# Fitting a minibinder to a loop-rich protein surface

A site made mostly of loops poses an awkward chemical problem. Greasy side chains lie among polar groups that are comfortable in water, and a binder must repay the cost of displacing that water on an irregular surface. The target here is a DUF3347 domain-containing protein from Chitinophagaceae.

Target sequence: MKSLIIATTILFATFSAQAANPALSKLLSLYYDIKNALVSSDATTANAKAAEFVKAIAGVDMHALSAAEHEAFMPLQEKLTADASAIAATTDLNKQREQFKSFSNNFFTLAKTTKLSDTPVYQQYCPMQKSYWLSNEAAVKNPYYGKQMLTCGKVTETLK

Starting minibinder: EINLSEEQKKYVEIAKELVRIAEEKGIDIKVLFPAIYYILRDLSEKDRIKIGMRLLEEYKDSEYAEFFDAMAGTPEQREAIRKEEENQ

Computed backbone of the complex, before any changes:
């Protein structure tokens, strides 16, 4: 009498949290460098970090992005490049801060639709400038005013 | 509510005087608020928030309310200060 061995294959679906893409995480790090330069009223550093951002975003390997990342990044790549290029085109702090408004809005759209960091991203708001920025800290350090009104602002949204 | 030191109360009175002068002389809010932040510049973040919380209470029905709200920090920071005051 032959024993029929029925191999029951149990398919384990493994769910992995999507890790932050290293190329996109580097863009966030450079965004924070620009933000912090503006907090310090350092137009020279803001200019240099914006130029680094332009190089970094141009070097993003589209084939290394997930389908979802690619769909989110494609419409924002041109906008973010234009924003950072405008900051890199000047050492006028006021022009850099004005352009930083658009840069922050476009970058937040990317941050909402892709995972850029394993730590929180805080969207912050300045009522005097009616404008947003992003920070890796909940504590407010205002990039539009620097030390003139360093703590003017509030957290409006947190990405975890 | 918020327990201010006598020194912190002086900062509140100076800020209120700046508001009064701005209203009397038609001084733009874009001049007023940098001046208020300037007088507070050497205080700790916690002390600035406490002063902002008191000024928000004083001016909550005015055109300045949004700006004092920003000075008073986040809801989390306000709650942390309130809990600290309750434990004294």
């Amino acid at each position: 009498m032959k024993s029929l061995i029925i191999a029951t294959t149990i398919l384990f679906a493994t769910f992995s949290a999507q890790a932050a893409n290293p190329a996109l995480s580097k863009l966030l790090s450079l965004y924070y460098d620009i933000k912090n330069a503006l907090v310090s009223s350092d137009a020279t550093t803001a200019n240099a970090k914006a130029a680094e951002f332009v190089k970094a975003i141009a070097g993003v390997d589209m084939h290394a992005l997930s389908a979802a990342e690619h769909e989110a990044f494609m419409p924002l790549q041109e906008k973010l490049t234009a924003d950072a290029s405008a900051i890199a085109a000047t050492t006028d702090l006021n022009k850099q801060r004005e352009q930083f408004k658009s840069f922050s809005n476009n970058f937040f759209t990317l941050a909402k639709t892709t995972k850029l960091s394993d730590t929180p991203v805080y969207q912050q708001y300045c009522p005097m400038q009616k404008s947003y920025w992003l920070s890796n800290e909940a504590a407010v350090k205002n990039p539009y005013y620097g030390k003139q009104m360093l703590t003017c602002g509030k957290v409006t949204e947190t990405l975890k | 509510e918020i327990n201010l030191s006598e020194e912190q109360k002086k900062y509140v009175e100076i800020a209120k005087e700046l508001v009064r002068i701005a209203e009397e002389k038609g001084i733009d809010i874009k001049v007023l608020f940098p001046a208020i932040y300037y007088i507070l510049r050497d205080l700790s973040e916690k002390d600035r928030i406490k002063i902002g919380m008191r000024l928000l209470e004083e001016y909550k029905d005015s055109e300045y309310a949004e700006f004092f709200d920003a000075m008073a920090g986040t809801p989390e920071q306000r709650e942390a200060i309130r809990k600290e005051e309750e434990n004294q």

All structures and binding effects below are computed, and none comes from an experiment. The binder has 88 residues, so any higher residue number belongs to the target. The starting design, which has no reliably modelled position on the target, serves as the current lead until a design improves on it.

## Design 1

What does tryptophan in place of Gly73, in a binder loop, do?

Result: Predicted binding is improved, and this design becomes the current lead. Glycine offers no side chain, whereas tryptophan rests against the target's Ala139, Val140 and Thr151 and hydrogen-bonds to the Thr151 backbone. Its broad ring system, which can cover nonpolar surface and also donate a hydrogen bond, probably gives the binder an anchor.

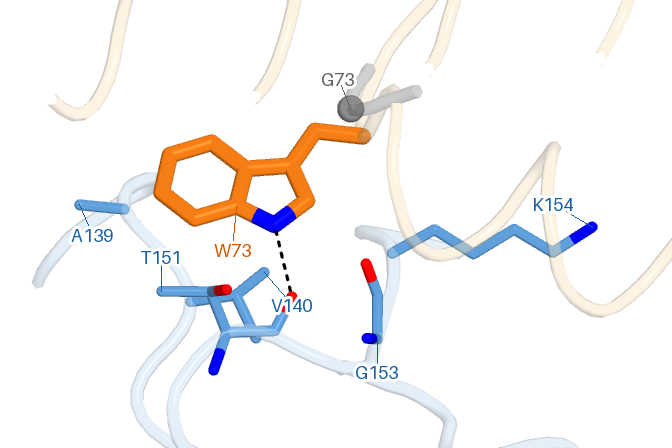
Tryptophan (new, orange) in place of Gly73 (old, gray), with target residues including Ala139, Val140 and Thr151 in blue. The close-ups each come from a single predicted structure, whose polar contacts are dashed; some don't hold up in repeat predictions, and the text doesn't count them.

## Design 2

How does the binder fare with histidine in place of Arg48, in helix 3, and serine in place of loop residue Thr74?

Result: Predicted affinity rises sharply, and both swaps are carried forward. Like arginine, His48 hydrogen-bonds to the target's Thr151, but it also nestles against that residue. Ser74 only grazes Lys154 and Val155, where threonine leans on Val155. The compact histidine ring may supply the gain, though neither swap is tested alone.

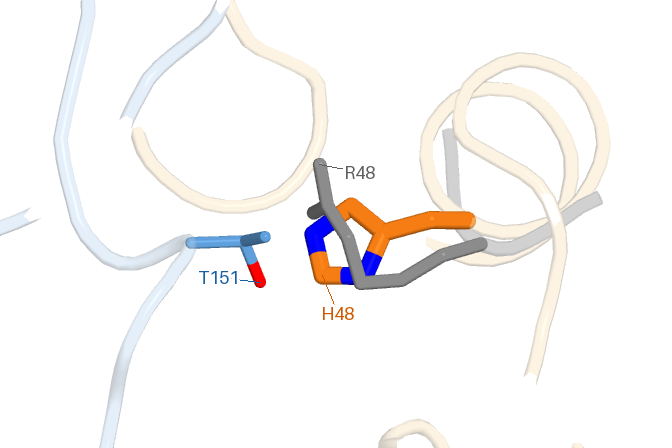
Histidine in place of Arg48, beside the target's Thr151.

## Design 3

What follows from isoleucine in place of Glu45, in helix 3, and asparagine in place of Ser74?

Result: Predicted binding is reduced, so the current lead stays. Glu45 and Ser74 only brush the target, and neither replacement keeps a lasting contact. The binder shifts: Trp73 gains Lys154 and Val155, while Tyr37 and His48 lose their hold on Thr151. That loss may be the cost, but the contacts do not explain the shift itself.

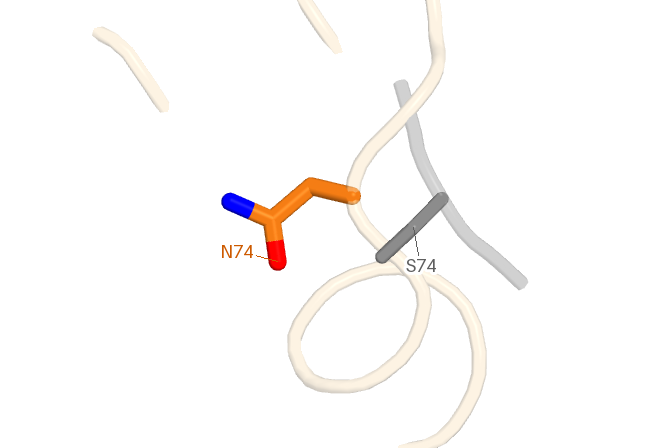
Asparagine in place of Ser74, with the old binder laid onto the new pose and no target residue near enough to draw.

## Design 4

What happens with tryptophan in place of Lys30 (helix 2), lysine in place of Trp73 and lysine in place of Arg78 (helix 5)?

Result: The swaps are predicted to destabilize the complex greatly and are dropped. Position 30 still meets the target's Met128, and position 78 has no lasting contact either way. Lys73 touches Val140 and bonds to the backbone of Thr151 and Gly153, but lacks tryptophan's packing against Ala139 and Thr151. His48 also loses its packing, though Glu45 settles against Ala139. Hydrogen bonds seem a poor substitute for the large ring.

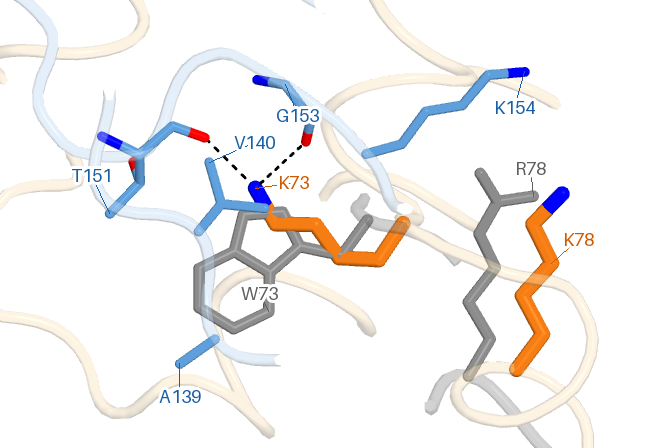
Lysines in place of Trp73 and Arg78, with the target's Ala139, Val140, Thr151 and Gly153.

## Design 5

What is the effect of valine in place of Ile29 and methionine in place of Pro34, both in helix 2, with leucine in place of Ala70 in helix 4?

Result: Predicted affinity falls steeply, and the current lead stands. There, Ile29 touches the target's Met128, Pro34 touches Met149, and Ala70 fits against Pro127 and Gly153. The new design cannot be placed with confidence. Leucine may overfill a space suited to alanine's methyl group, but any of the swaps could contribute.

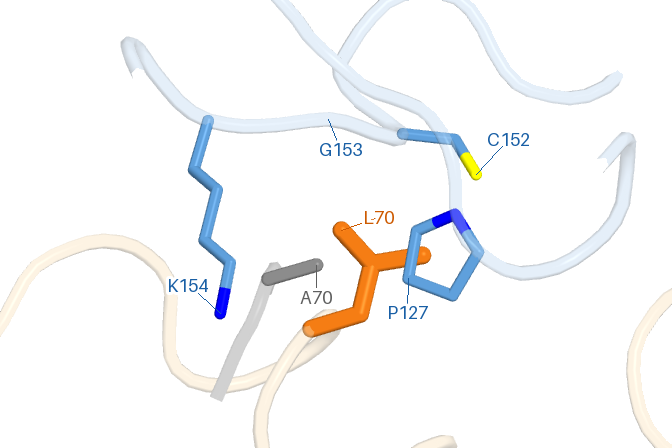
Leucine in place of Ala70, near the target's Pro127, Cys152, Gly153 and Lys154.

## Design 6

How do isoleucine in place of Lys30, glutamine in place of Tyr37 (helix 2) and glutamate in place of Phe67 (helix 4) perform together?

Result: Predicted binding is greatly reduced, and none is kept. In the current lead, Lys30 lies against the target's Met128, Tyr37 covers Met149, Thr151 and Cys152, and Phe67 covers Pro127 and Met128. No dependable complex emerges after the swaps, plausibly because flexible polar side chains replace rings over largely nonpolar surface.

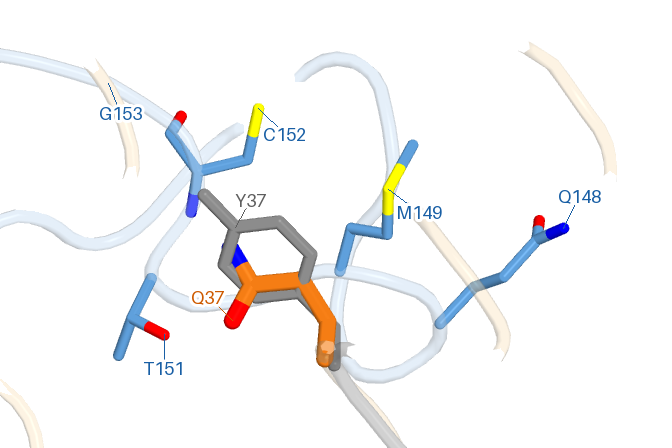
Glutamine in place of Tyr37, laid onto the earlier pose near the target's Met149, Thr151 and Cys152.

## Design 7

What about valine in place of Tyr37 and tyrosine in place of Trp73?

Result: A large fall in predicted affinity leaves the current lead as it is. Both original rings press on the target's Thr151 and its neighbors, and without them the binder's position is uncertain. Each replacement is smaller and may leave this patch underfilled, although their effects cannot be separated.

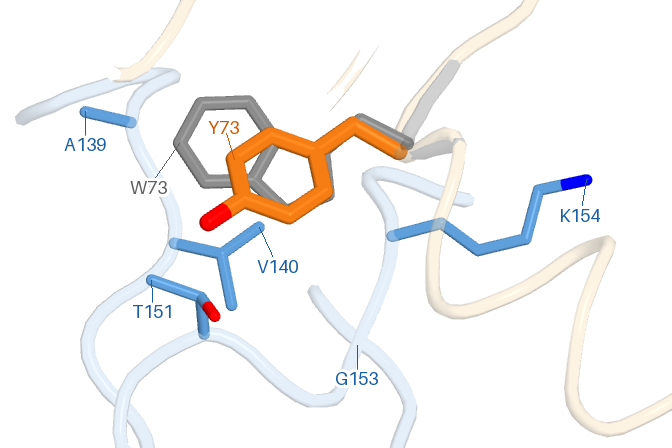
Tyrosine in place of Trp73, laid onto the earlier pose near the target's Ala139, Val140 and Thr151.

## Design 8

What does methionine in place of Phe67 change?

Result: This swap alone is predicted to destabilize the complex severely and is set aside. Phenylalanine sits against the target's Pro127 and Met128, while the methionine design finds no convincing placement. Being hydrophobic is evidently not enough. A flat ring, a common partner for both proline and methionine, probably fits better than a flexible chain.

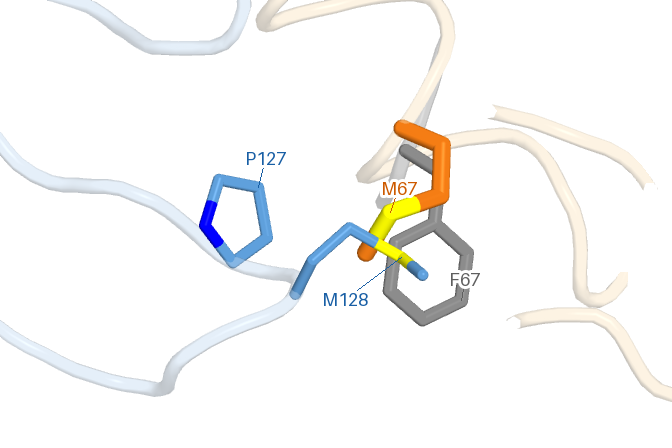
Methionine in place of Phe67, beside the target's Pro127 and Met128.

## Design 9

How does the current lead respond to glycine in place of Trp73?

Result: Predicted binding is much reduced, so tryptophan stays. Glycine merely skims the target's Lys154. The contacts with Ala139, Val140 and Thr151 disappear, including the backbone hydrogen bond, and His48 no longer rests against Thr151. This isolated swap suggests that tryptophan both grips the target and helps seat His48.

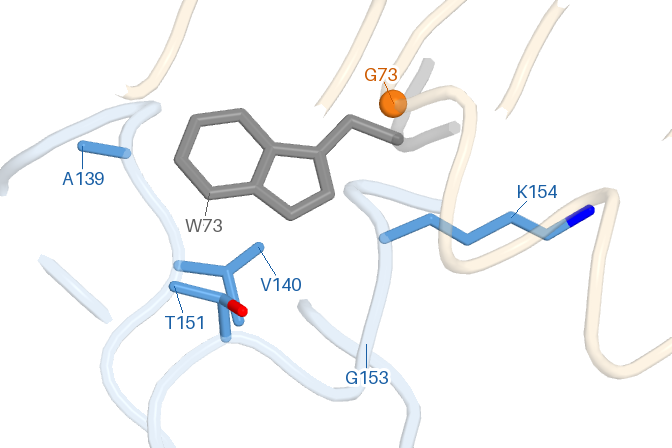
Glycine in place of Trp73, with the target's Ala139, Val140, Thr151 and Lys154.

## Design 10

What comes of tyrosine in place of Pro34 and leucine in place of Trp73?

Result: Predicted affinity falls far below that of the current lead, and both swaps are discarded. Pro34's contact with the target's Met149 and Trp73's hold around Thr151 give way to an uncertain arrangement. Leucine lacks tryptophan's breadth and side-chain hydrogen-bond donor, a likely handicap, though the bulk of Tyr34 may matter too.

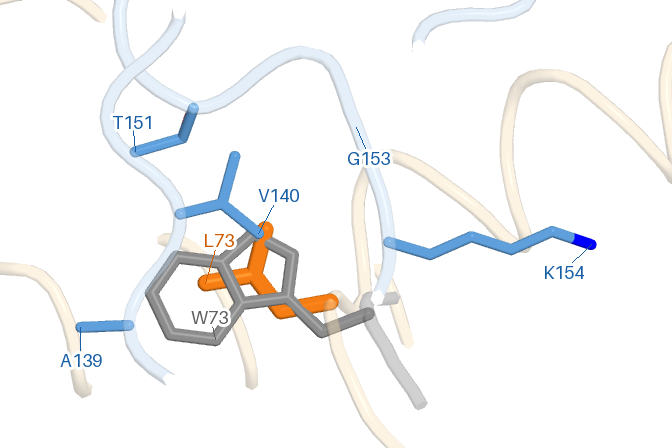
Leucine in place of Trp73, near the target's Ala139, Val140 and Thr151.

## Design 11

What happens with lysine in place of Ile29?

Result: Predicted binding is reduced, and isoleucine is retained. It lies snugly against the target's Met128, which lysine hardly reaches. A branched hydrocarbon probably suits methionine better than a chain whose charged tip prefers water.

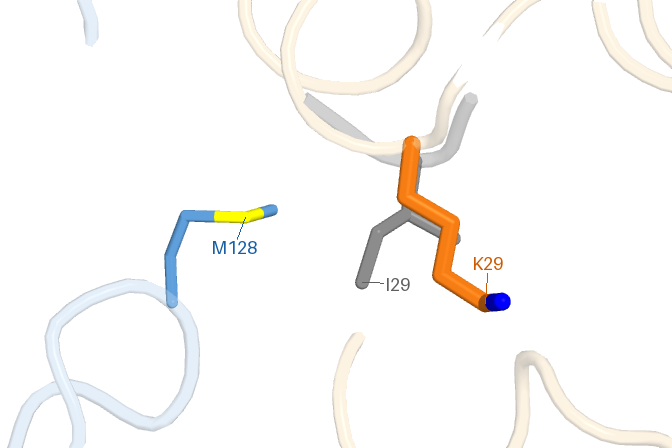
Lysine in place of Ile29, beside the target's Met128.

## Design 12

How does the binder fare with glutamate in place of Lys30, lysine in place of Pro34 and histidine in place of Phe67?

Result: The swaps are predicted to stabilize the complex, and all three enter the current lead. Glu30 keeps the contact with the target's Met128 and adds packing and a hydrogen bond with Tyr145. Lys34 keeps Met149, lies against Tyr145 and hydrogen-bonds to Gln148. His67 preserves a ring against Pro127 and Met128. The new helix 2 contacts plausibly explain the gain, but no single swap can be credited.

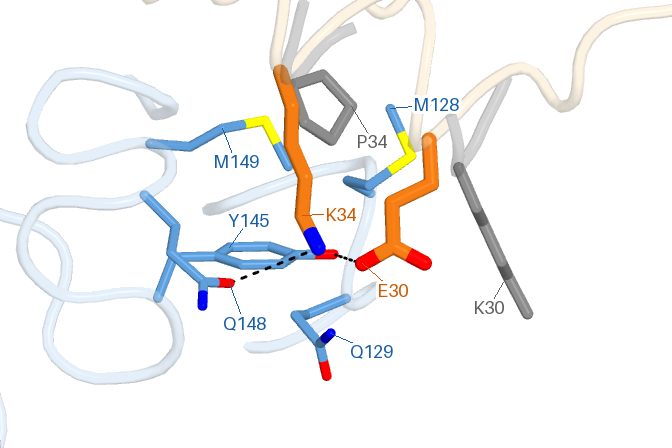
Lysine in place of Pro34 and glutamate in place of Lys30, with the target's Met128, Tyr145, Gln148 and Met149.

## Design 13

What do phenylalanine in place of His67 and glycine in place of Trp73 do?

Result: Predicted affinity falls sharply, and the current lead holds. Either ring at position 67 meets the target's Pro127 and Met128. Glycine gives up tryptophan's contacts for a faint touch on Lys154, while the binder's Ile29 and His48 lose their packing. Given Design 9, the missing tryptophan is the likelier cause.

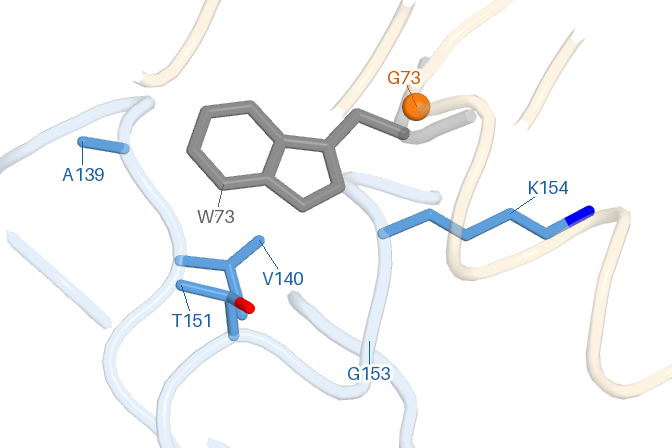
Glycine in place of Trp73, near the target's Ala139, Val140, Thr151 and Lys154.

## Design 14

What is the effect of leucine in place of Glu30 and arginine in place of Lys34?

Result: Predicted binding is strongly reduced, and neither swap is adopted. Leu30 still meets the target's Met128, and Arg34 keeps Gln148 and Met149, but both lose Tyr145. Ile29 also slips off Met128, and Trp73 loses its backbone hydrogen bond. Engaging Tyr145 may therefore help position the wider interface.

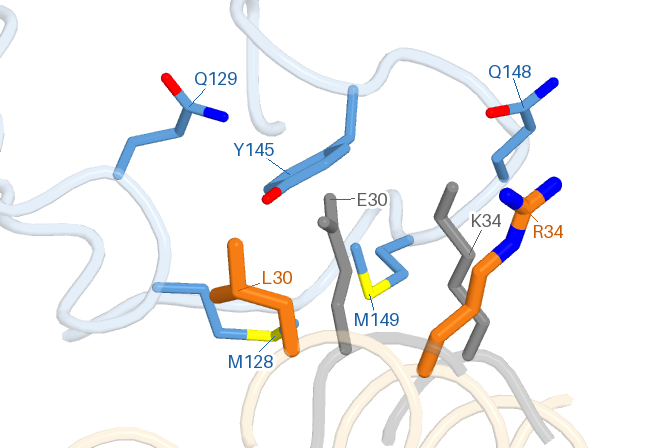
Leucine in place of Glu30 and arginine in place of Lys34, with the target's Met128, Tyr145, Gln148 and Met149.

## Design 15

What follows from aspartate in place of Glu30 and isoleucine in place of Ala70?

Result: The pair is predicted to destabilize the complex greatly and is not kept. In the current lead, Glu30 spans the target's Met128 and Tyr145, and Ala70 tucks against Pro127 and Gly153. The new design has no trustworthy placement. Aspartate may be too short, isoleucine too bulky, or both.

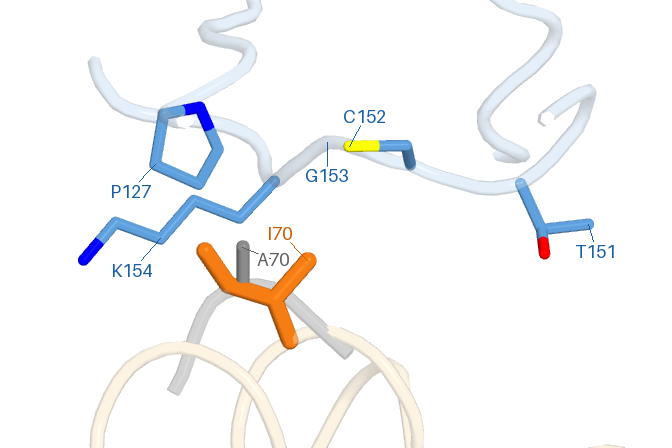
Isoleucine in place of Ala70, near the target's Pro127, Cys152 and Gly153.

## Design 16

What about methionine in place of Tyr37, tyrosine in place of His48 and isoleucine in place of Ser74?

Result: Predicted affinity falls a long way, so the current lead remains. Tyr37 and His48 both engage the target's Thr151, while Ser74 grazes Lys154 and Val155. With the swaps, no clear bound arrangement emerges. A disturbed fit around Thr151 is a reasonable explanation, though the individual effects are unknown.

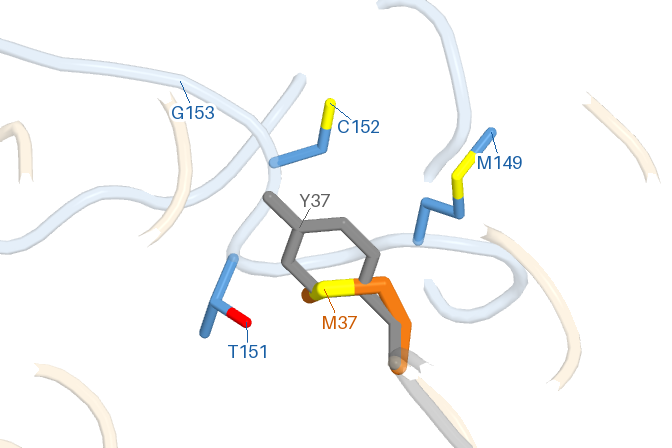
Methionine in place of Tyr37, laid onto the earlier pose near the target's Met149, Thr151 and Cys152.

## What this target wants from a binder

Design 12 is the best overall, with a confidently modelled interface and predicted binding far better than the start. It carries Glu30, Lys34, His48, His67, Trp73 and Ser74.

Final sequence: EINLSEEQKKYVEIAKELVRIAEEKGIDIEVLFKAIYYILRDLSEKDHIKIGMRLLEEYKDSEYAEHFDAMAWSPEQREAIRKEEENQ

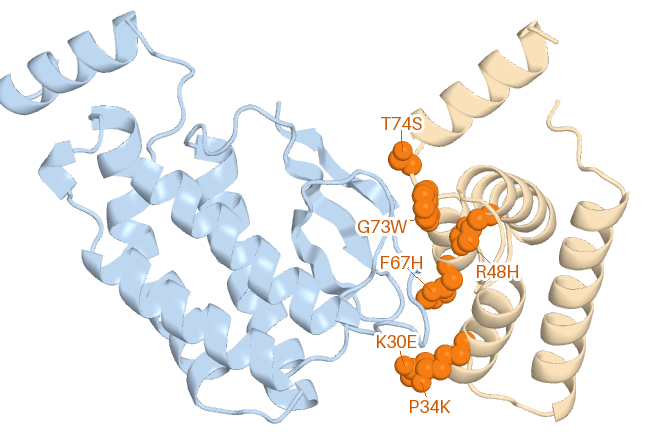
The final complex, with the target in pale blue, the binder in pale orange and side chains that differ from the start as orange spheres.

The predictions most clearly favor tryptophan at binder position 73, covering the target's Ala139, Val140 and Thr151 and bonding to the Thr151 backbone. Tyr37 and His48 surround the same threonine with rings, although both are varied only alongside other swaps.

Over the target's Pro127 and Met128, they favor a flat ring at position 67, histidine or phenylalanine, with hydrophobic Ile29 and probably a small side chain at 70. Glu30 and Lys34 appear to combine useful reach with polar tips that bond to Tyr145 and Gln148, respectively. The final model also has the binder's Phe33 against Met128, Glu66 against Pro127 and Asp69 in a salt bridge with Lys154, none of them tested by a swap.

The predictions argue against replacing Trp73, putting a flexible chain at 67 or placing lysine at 29. More tentatively, they disfavor enlarging Ala70, removing the ring at 37 and giving up the contacts with the target's Tyr145.